# Tuning a minibinder against a DUF1330 protein

The target is a DUF1330 domain-containing protein from Paenibacillus.

Target sequence: MVWVLVTMTPNEQEPEALERYKERAKTVRDEYGAKAFRRWDAEERLVGSFPDTSIRLLQFDSEEQVKGWLEDPRYAEVVPDREKAFSSVTVTILRDLDEKAVR

The binder is a helical minibinder of 82 residues.

Starting design: HLTKAQREENKEDFREIIDNRADELKDLLKKAGKLTDAQVDAILDAHVTAFHARIDSLENATDADVDGMILVMQTTVNKLAQ

Predicted complex (target, then binder):
Amino acid sequence: MVWVLVTMTPNEQEPEALERYKERAKTVRDEYGAKAFRRWDAEERLVGSFPDTSIRLLQFDSEEQVKGWLEDPRYAEVVPDREKAFSSVTVTILRDLDEKAVR
Amino acid sequence: HLTKAQREENKEDFREIIDNRADELKDLLKKAGKLTDAQVDAILDAHVTAFHARIDSLENATDADVDGMILVMQTTVNKLAQ
């Protein structure tokens, strides 16, 4: 089991690209077993910098599933729309520090 | 100002989050060994059913609504796992 942090900053000038991207991207992501757990907006930056305004927490069964999603040709087909729809996107695998298996 | 389509997309996200959070809490409560698997499933499935109905009935479901629902489930599981 792995946690995945997805961050993004929407480009409000490209609503059609966002619409084309999100439904198709979700379909591929869900076939790799993505489970949405929580979402946030970044409300205020107090110290340092954080590139994005939208934050999602996902869970997958394995790192292989995460990489499979991102390498799938169907996902590659929507990346041009992703690049129009967002000024920034990050996908990061997180390790739970309290998890015994990680020690 | 959210459109109707944006509000419905939020509800889809929220129902999915409730489902996944409830599944995690089922696993935790089953591992505590205080209840049978069937009892755990019945308790959390009833919460999920009620929360889906509440989300569906709201004109503008919010992240705060969902956080409150998750807190109810967490509190219930914490009490039952003791």
């Amino acid at each position: 089991m792995v946690w995945v942090l997805v961050t993004m900053t929407p480009n409000e000038q490209e609503p059609e690209a966002l619409e084309r991207y999100k439904e198709r991207a979700k379909t591929v992501r869900d076939e790799y077993g993505a489970k949405a757990f929580r979402r946030w907006d970044a409300e205020e930056r107090l110290v340092g910098s954080f590139p994005d305004t939208s934050i999602r927490l996902l869970q997958f069964d394995s790192e292989e599933q995460v990489k499979g999603w991102l390498e799938d040709p169907r996902y590659a087909e929507v990346v041009p729309d992703r690049e129009k729809a967002f000024s920034s996107v990050t996908v990061t695998i997180l390790r739970d520090l309290d998890e015994k298996a990680v020690r | 100002h959210l459109t109707k389509a944006q509000r419905e997309e939020n509800k889809e996200d929220f129902r999915e989050i409730i489902d996944n959070r409830a599944d995690e809490l089922k696993d935790l409560l089953k591992k505590a060994g205080k209840l049978t698997d069937a009892q755990v499933d019945a308790i959390l499935d009833a919460h999920v059913t009620a929360f889906h109905a509440r989300i569906d009935s709201l004109e503008n479901a919010t992240d705060a609504d969902v956080d409150g629902m998750i807190l109810v489930m967490q509190t219930t599981v914490n009490k039952l796992a003791q």

The site centres on the target's strand from Lys35 to Arg39, together with Arg56 and the helical residues Lys22 and Lys26. All structures and binding changes here are computed, not measured in a laboratory. Each step makes substitutions in the best binder so far, called the reference.

## Step 1: N10Y/E16I

Is N10Y/E16I a predicted upgrade?

Result: No, a large downgrade. In the reference, Asn10 on helix 1 hydrogen-bonds to the target's Arg39, and Glu16 forms a salt bridge with the target's Lys26. Isoleucine cannot pair charges, and tyrosine is much bulkier than asparagine. The variant has no reliable pose, so either could be responsible.

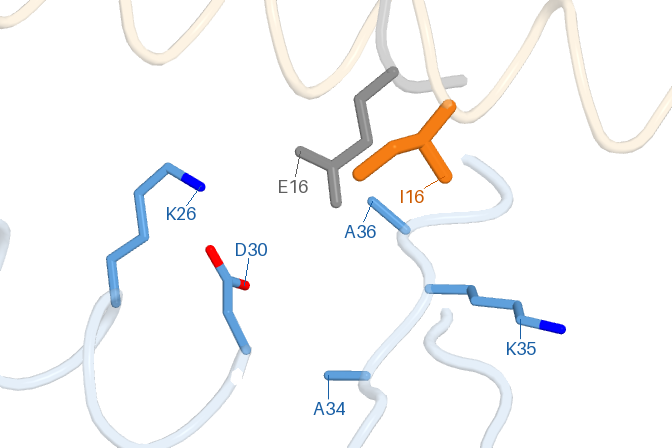
E16I near the target's Lys26, Asp30 and Ala36, with the old side chain gray, the new one orange and target residues blue. Throughout, dashed lines are the polar contacts of just the one model drawn; the text counts only contacts that most of the models share.

## Step 2: D63Y

Would the D63Y variant be a stronger or a weaker candidate for binding?

Result: Much weaker, the prediction suggests. Asp63, on helix 3, lies against the target's Arg39 and forms a salt bridge with it. With tyrosine, the binder cannot be placed with confidence, probably because a neutral ring is a poor replacement for that charge.

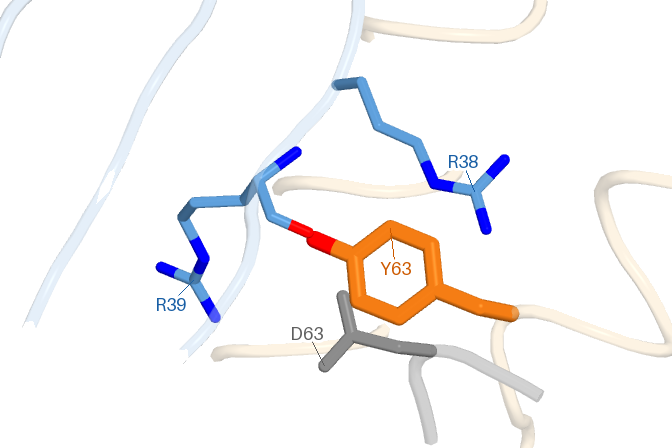
D63Y beside the target's Arg38 and Arg39.

## Step 3: N20G

Is the N20G variant predicted to bind more tightly than the reference?

Result: No; modelled binding is far weaker. Asn20, on helix 1, touches the target's Lys35 and Phe37 and hydrogen-bonds to the backbone of its Ala36. Glycine has no side chain to do this and can also loosen a helix, which may explain why no dependable pose emerges.

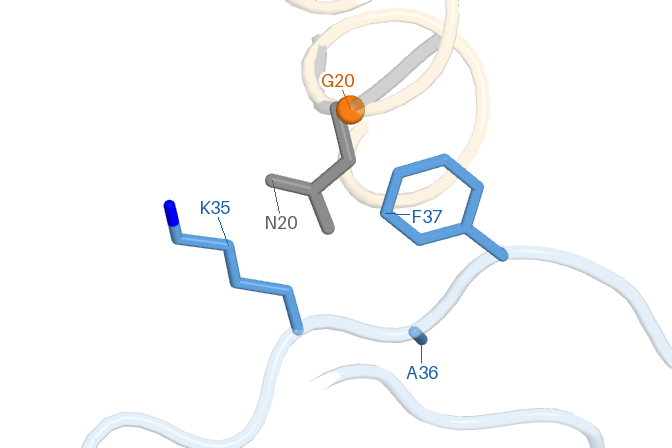
N20G, laid onto the earlier design's pose, near the target's Lys35, Ala36 and Phe37.

## Step 4: F14L/R21Q

Does F14L/R21Q reduce the binder's predicted affinity?

Result: No, predicted affinity increases, and this variant becomes the reference. On helix 1, Leu14 rests on the target's Arg39 as phenylalanine did. Arg21 had no stable contact, whereas Gln21 lies against the target's Phe37 and hydrogen-bonds to its backbone. The binder's Glu24 also gains a hydrogen bond to the target's Gln59. Glutamine's neutral amide is the likelier source of the gain, though it is not tested alone.

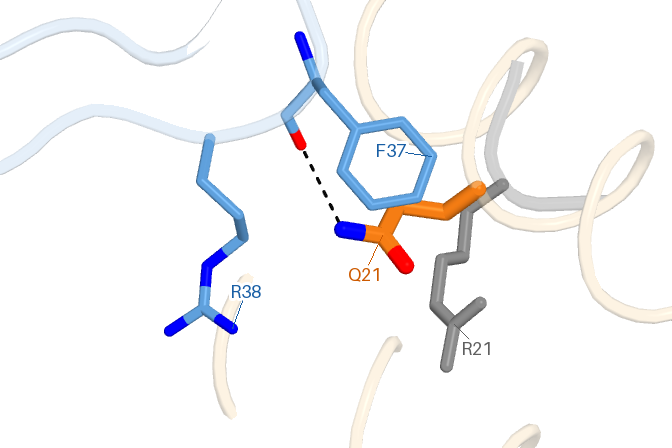
R21Q beside the target's Phe37 and Arg38.

## Step 5: E24Y

Is E24Y an upgrade in the prediction?

Result: Yes, an upgrade, and it is carried forward. Glu24, on helix 1, touches the target's Phe37 and hydrogen-bonds to its Gln59. Tyrosine gives up that bond but packs against both Phe37 and Trp3 of the target. An aromatic ring apparently suits this aromatic patch better than a carboxylate does.

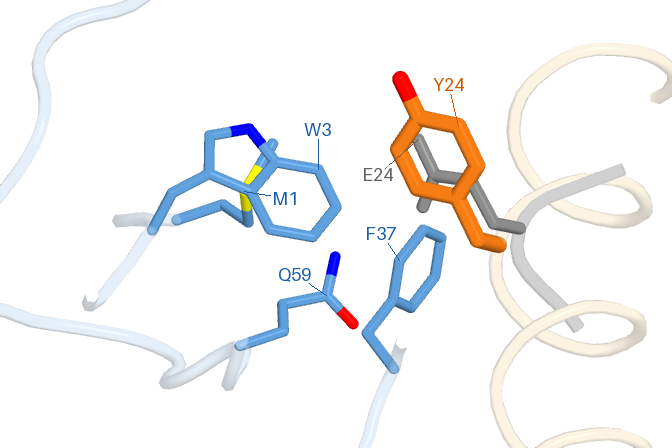
E24Y among the target's Met1, Trp3, Phe37 and Gln59.

## Step 6: I17L/N20F

Would I17L/N20F make a stronger or a weaker candidate?

Result: A much weaker one, by prediction, with no trustworthy pose. Ile17, on helix 1, sits against the target's Ala36, Phe37 and Arg39, and leucine's different branching may alter that fit. Phe20 cannot make asparagine's hydrogen bond to the target backbone. The effects cannot be separated.

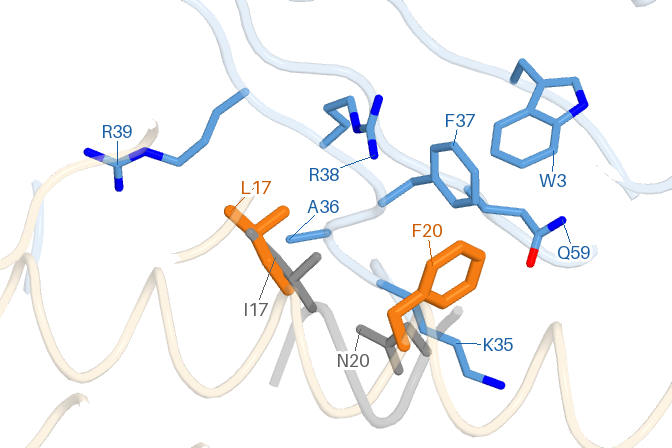
I17L and N20F along the target's strand from Lys35 to Arg39.

## Step 7: E9H/N20P/Q21E

Is the E9H/N20P/Q21E variant expected to bind more tightly than the reference?

Result: No; predicted binding is far weaker, and the pose is uncertain. His9 removes the helix 1 acid that pairs with the target's Lys22. Neither Pro20 nor Glu21 has a side-chain amide to donate a hydrogen bond to the target backbone, and proline may also kink the helix.

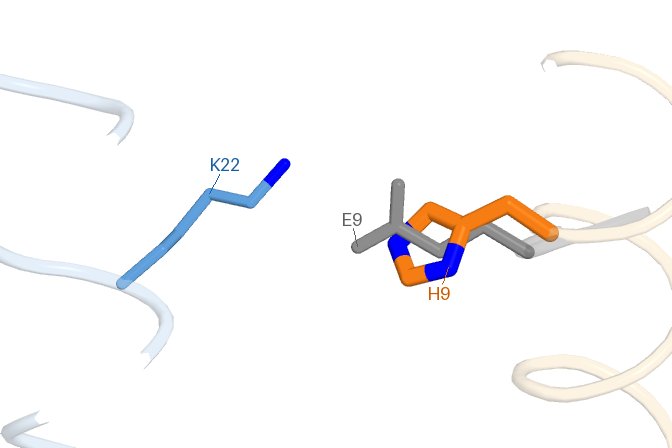
E9H, laid onto the earlier design's pose, near the target's Lys22.

## Step 8: Q21M/D67R

Does Q21M/D67R lower the computed affinity?

Result: Yes, computed affinity drops sharply. Met21 still touches the target's Phe37 but loses the backbone hydrogen bond. On helix 3, Asp67 formed a salt bridge with the target's Arg38, whereas Arg67 puts a like charge against it. Both changes plausibly hurt.

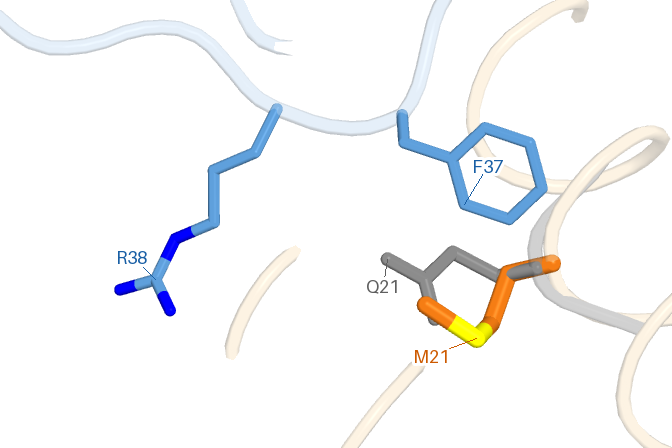
Q21M beside the target's Phe37 and Arg38.

## Step 9: D13E/L14F/D56N

Is D13E/L14F/D56N a predicted upgrade?

Result: Yes, and all three substitutions enter the reference. On helix 1, Asp13 pairs only with the target's Arg39 at this stage, while the longer Glu13 also reaches the target's Arg56. Leu14 now only grazes Arg39, and restoring phenylalanine restores the packing. The binder's position 56, on helix 2, makes no lasting contact with either side chain. The helix 1 changes offer the likelier explanation, but neither is isolated.

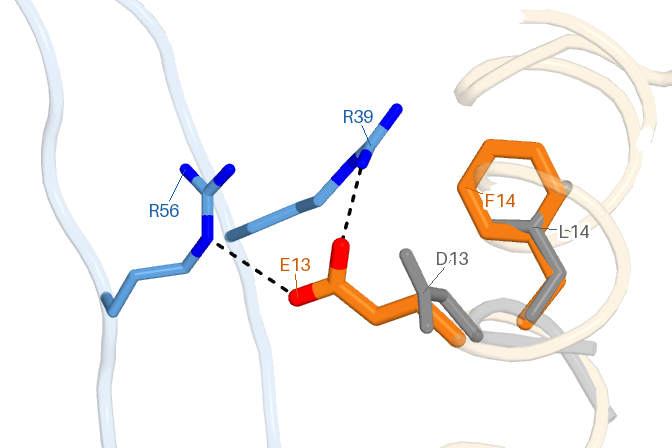
D13E and L14F beside the target's Arg39 and Arg56.

## Step 10: Q21A/V40T/A42S

Would the Q21A/V40T/A42S variant be a stronger or a weaker candidate?

Result: Far weaker, as modelled. Ala21 hardly reaches the target's Phe37 and cannot bond to its backbone, and the binder's Ile70, on helix 3, loses its contact with the target's Arg38. Positions 40 and 42, on helix 2, have no steady contact before or after. Losing glutamine is the chief suspect, though effects on the binder's fold remain possible.

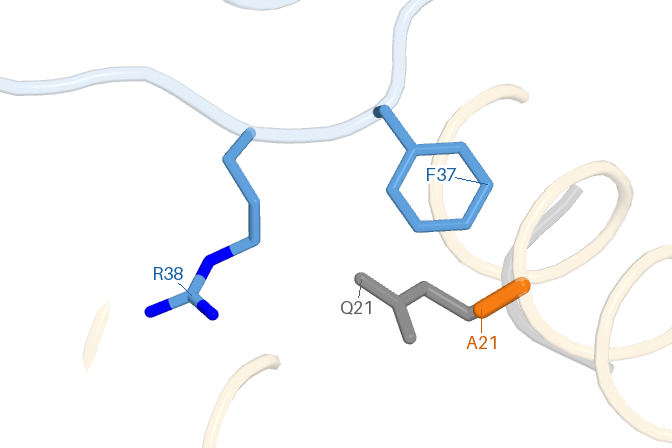
Q21A near the target's Phe37 and Arg38.

## Step 11: N20I

Is the N20I variant predicted to bind more tightly than the reference?

Result: No; computed binding is much weaker. Ile20 packs more broadly than asparagine, against the target's Lys35, Ala36 and Phe37, but the hydrogen bond to the Ala36 backbone is gone. This single substitution suggests that extra nonpolar contact cannot replace that bond, as does the result for every other replacement of Asn20 so far.

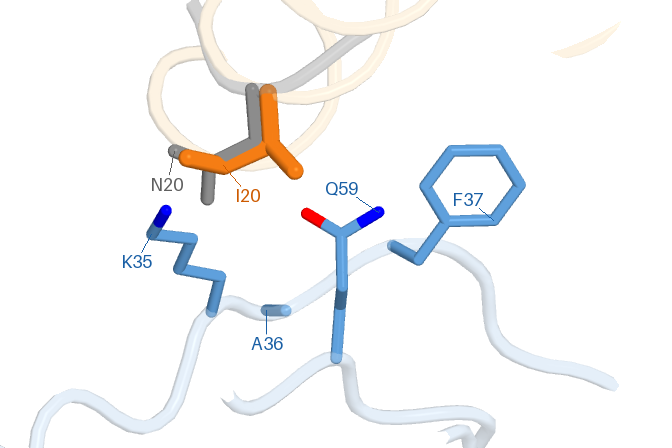
N20I against the target's Lys35, Ala36 and Phe37.

## Step 12: E9D/Q21L/Y24F

Does E9D/Q21L/Y24F reduce the expected affinity?

Result: Yes, predicted affinity falls steeply. Asp9 keeps the salt bridge with the target's Lys22. Leu21, however, loses the backbone hydrogen bond and only brushes the target's Phe37. Phe24 still meets Phe37 but loses the contacts that tyrosine makes in the reference with the target's Met1 and Trp3. Either loss could matter.

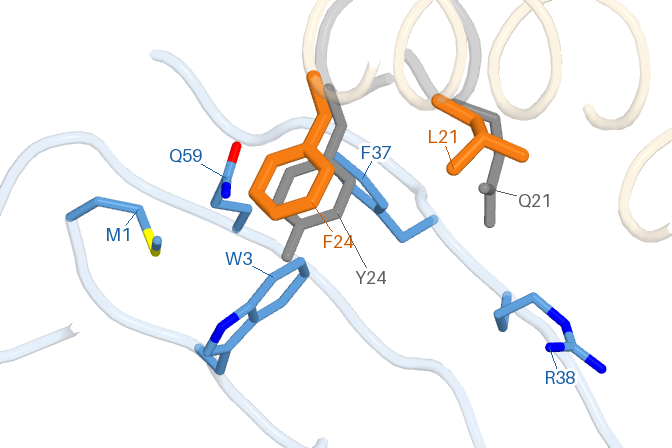
Q21L and Y24F near the target's Met1, Trp3 and Phe37.

## Step 13: Q21R/D63E

Is Q21R/D63E an upgrade in the model?

Result: No, a major downgrade. Glu63 preserves aspartate's packing and salt bridge with the target's Arg39. Arg21 touches the target's Phe37, but it loses the backbone hydrogen bond and brings positive charge close to the target's Arg38. That points to position 21, without clearing Glu63.

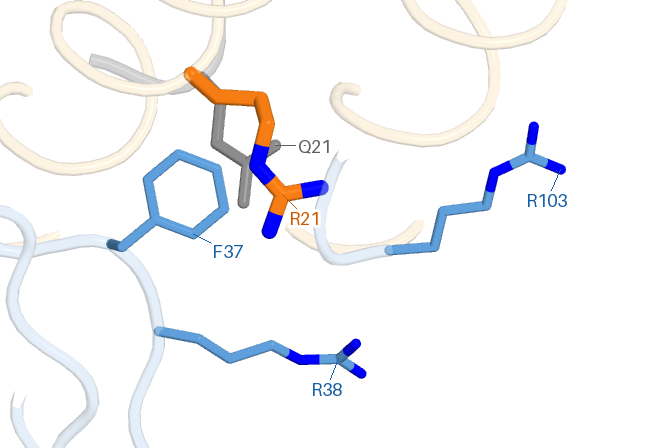
Q21R near the target's Phe37, Arg38 and Arg103.

## Step 14: E9I/I70P

Would E9I/I70P give a stronger or a weaker candidate?

Result: A far weaker one, the model suggests. Ile9 gives up the salt bridge with the target's Lys22, and Pro70 no longer rests on the target's Arg38. The binder's Asp67 also loses its salt bridge to Arg38, and its Asn10 loses the hydrogen bond to Arg39. Proline may distort helix 3, but its share of the loss is unknown.

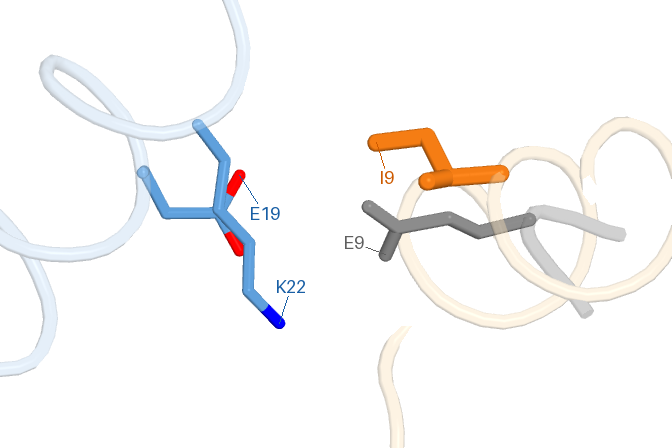
E9I near the target's Glu19 and Lys22.

## Step 15: I17M/N20Y/Q21I

Is the I17M/N20Y/Q21I variant expected to bind more tightly than the reference?

Result: No; modelled binding is much weaker. Met17 keeps contact with the target's Phe37 but trades its Ala36 and Arg39 for Arg38. Tyr20 and Ile21 both lie against the target's strand, yet neither hydrogen-bonds to its backbone. Packing again seems a poor exchange for those bonds.

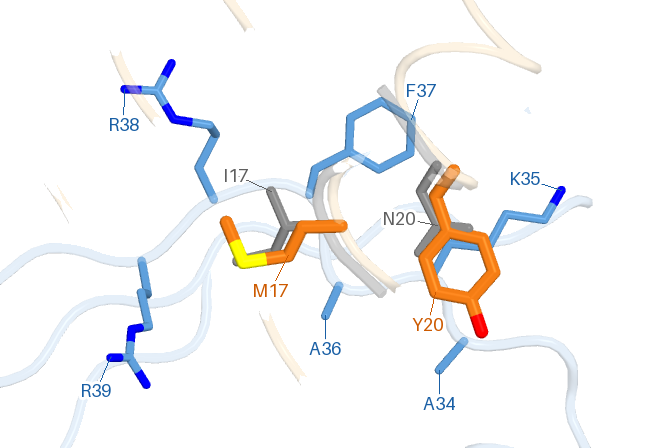
I17M and N20Y along the target's residues Ala34 to Arg39.

## Step 16: D67L

Does D67L reduce the predicted affinity?

Result: Yes, predicted affinity decreases greatly. Leu67 touches the target's Arg38 but cannot form aspartate's salt bridge, and the binder's Ile70 also loses contact with that arginine. Since even a neutral replacement fares badly, the negative charge itself probably matters.

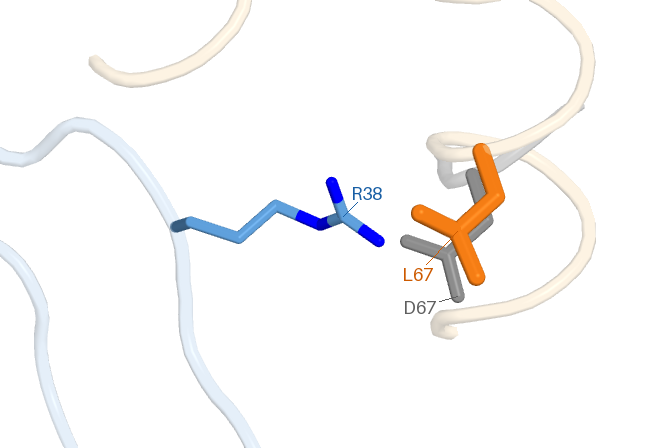
D67L beside the target's Arg38.

## The best design

The best design comes from step 9 and differs from the start by D13E/R21Q/E24Y/D56N. It is predicted to bind far better than the start, with a confidently modelled interface.

Final sequence: HLTKAQREENKEEFREIIDNQADYLKDLLKKAGKLTDAQVDAILDAHVTAFHARINSLENATDADVDGMILVMQTTVNKLAQ

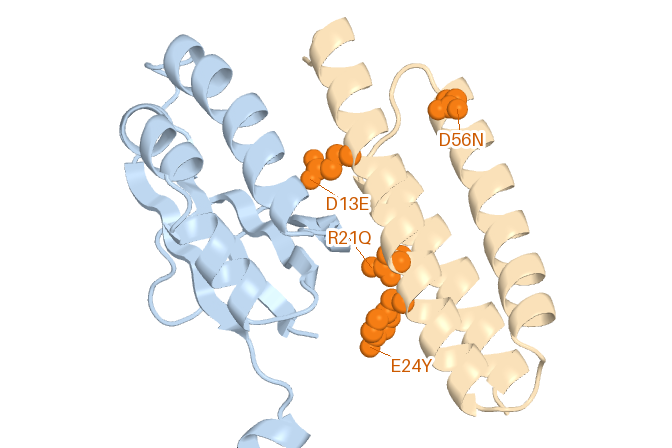
The final complex, with the target pale blue, the binder pale orange and the side chains that differ from the start as orange spheres.

## What this target wants

The predictions favor amide side chains at binder positions 20 and 21, where asparagine and glutamine hydrogen-bond to the target backbone at Ala36 and Phe37. The evidence is most direct for Asn20, since position 21 is never changed alone.

They also favor acids facing the target's basic residues. Asp63 with Arg39 and Asp67 with Arg38 are supported by single substitutions. Glu9 with Lys22, Glu16 with Lys26, and Glu13 with Arg39 and Arg56 are tested only in combinations, as is the hydrogen bond from Asn10 to Arg39.

Tyrosine is favored at binder position 24, against the target's Met1, Trp3 and Phe37. The binder's Phe14, Ile17 and Ile70 supply further packing along the target's strand.

The predictions argue against trading the backbone hydrogen bonds or arginine salt bridges for hydrophobic contact, placing positive charge near the target's Arg38, and putting glycine or proline at interface positions in the helices.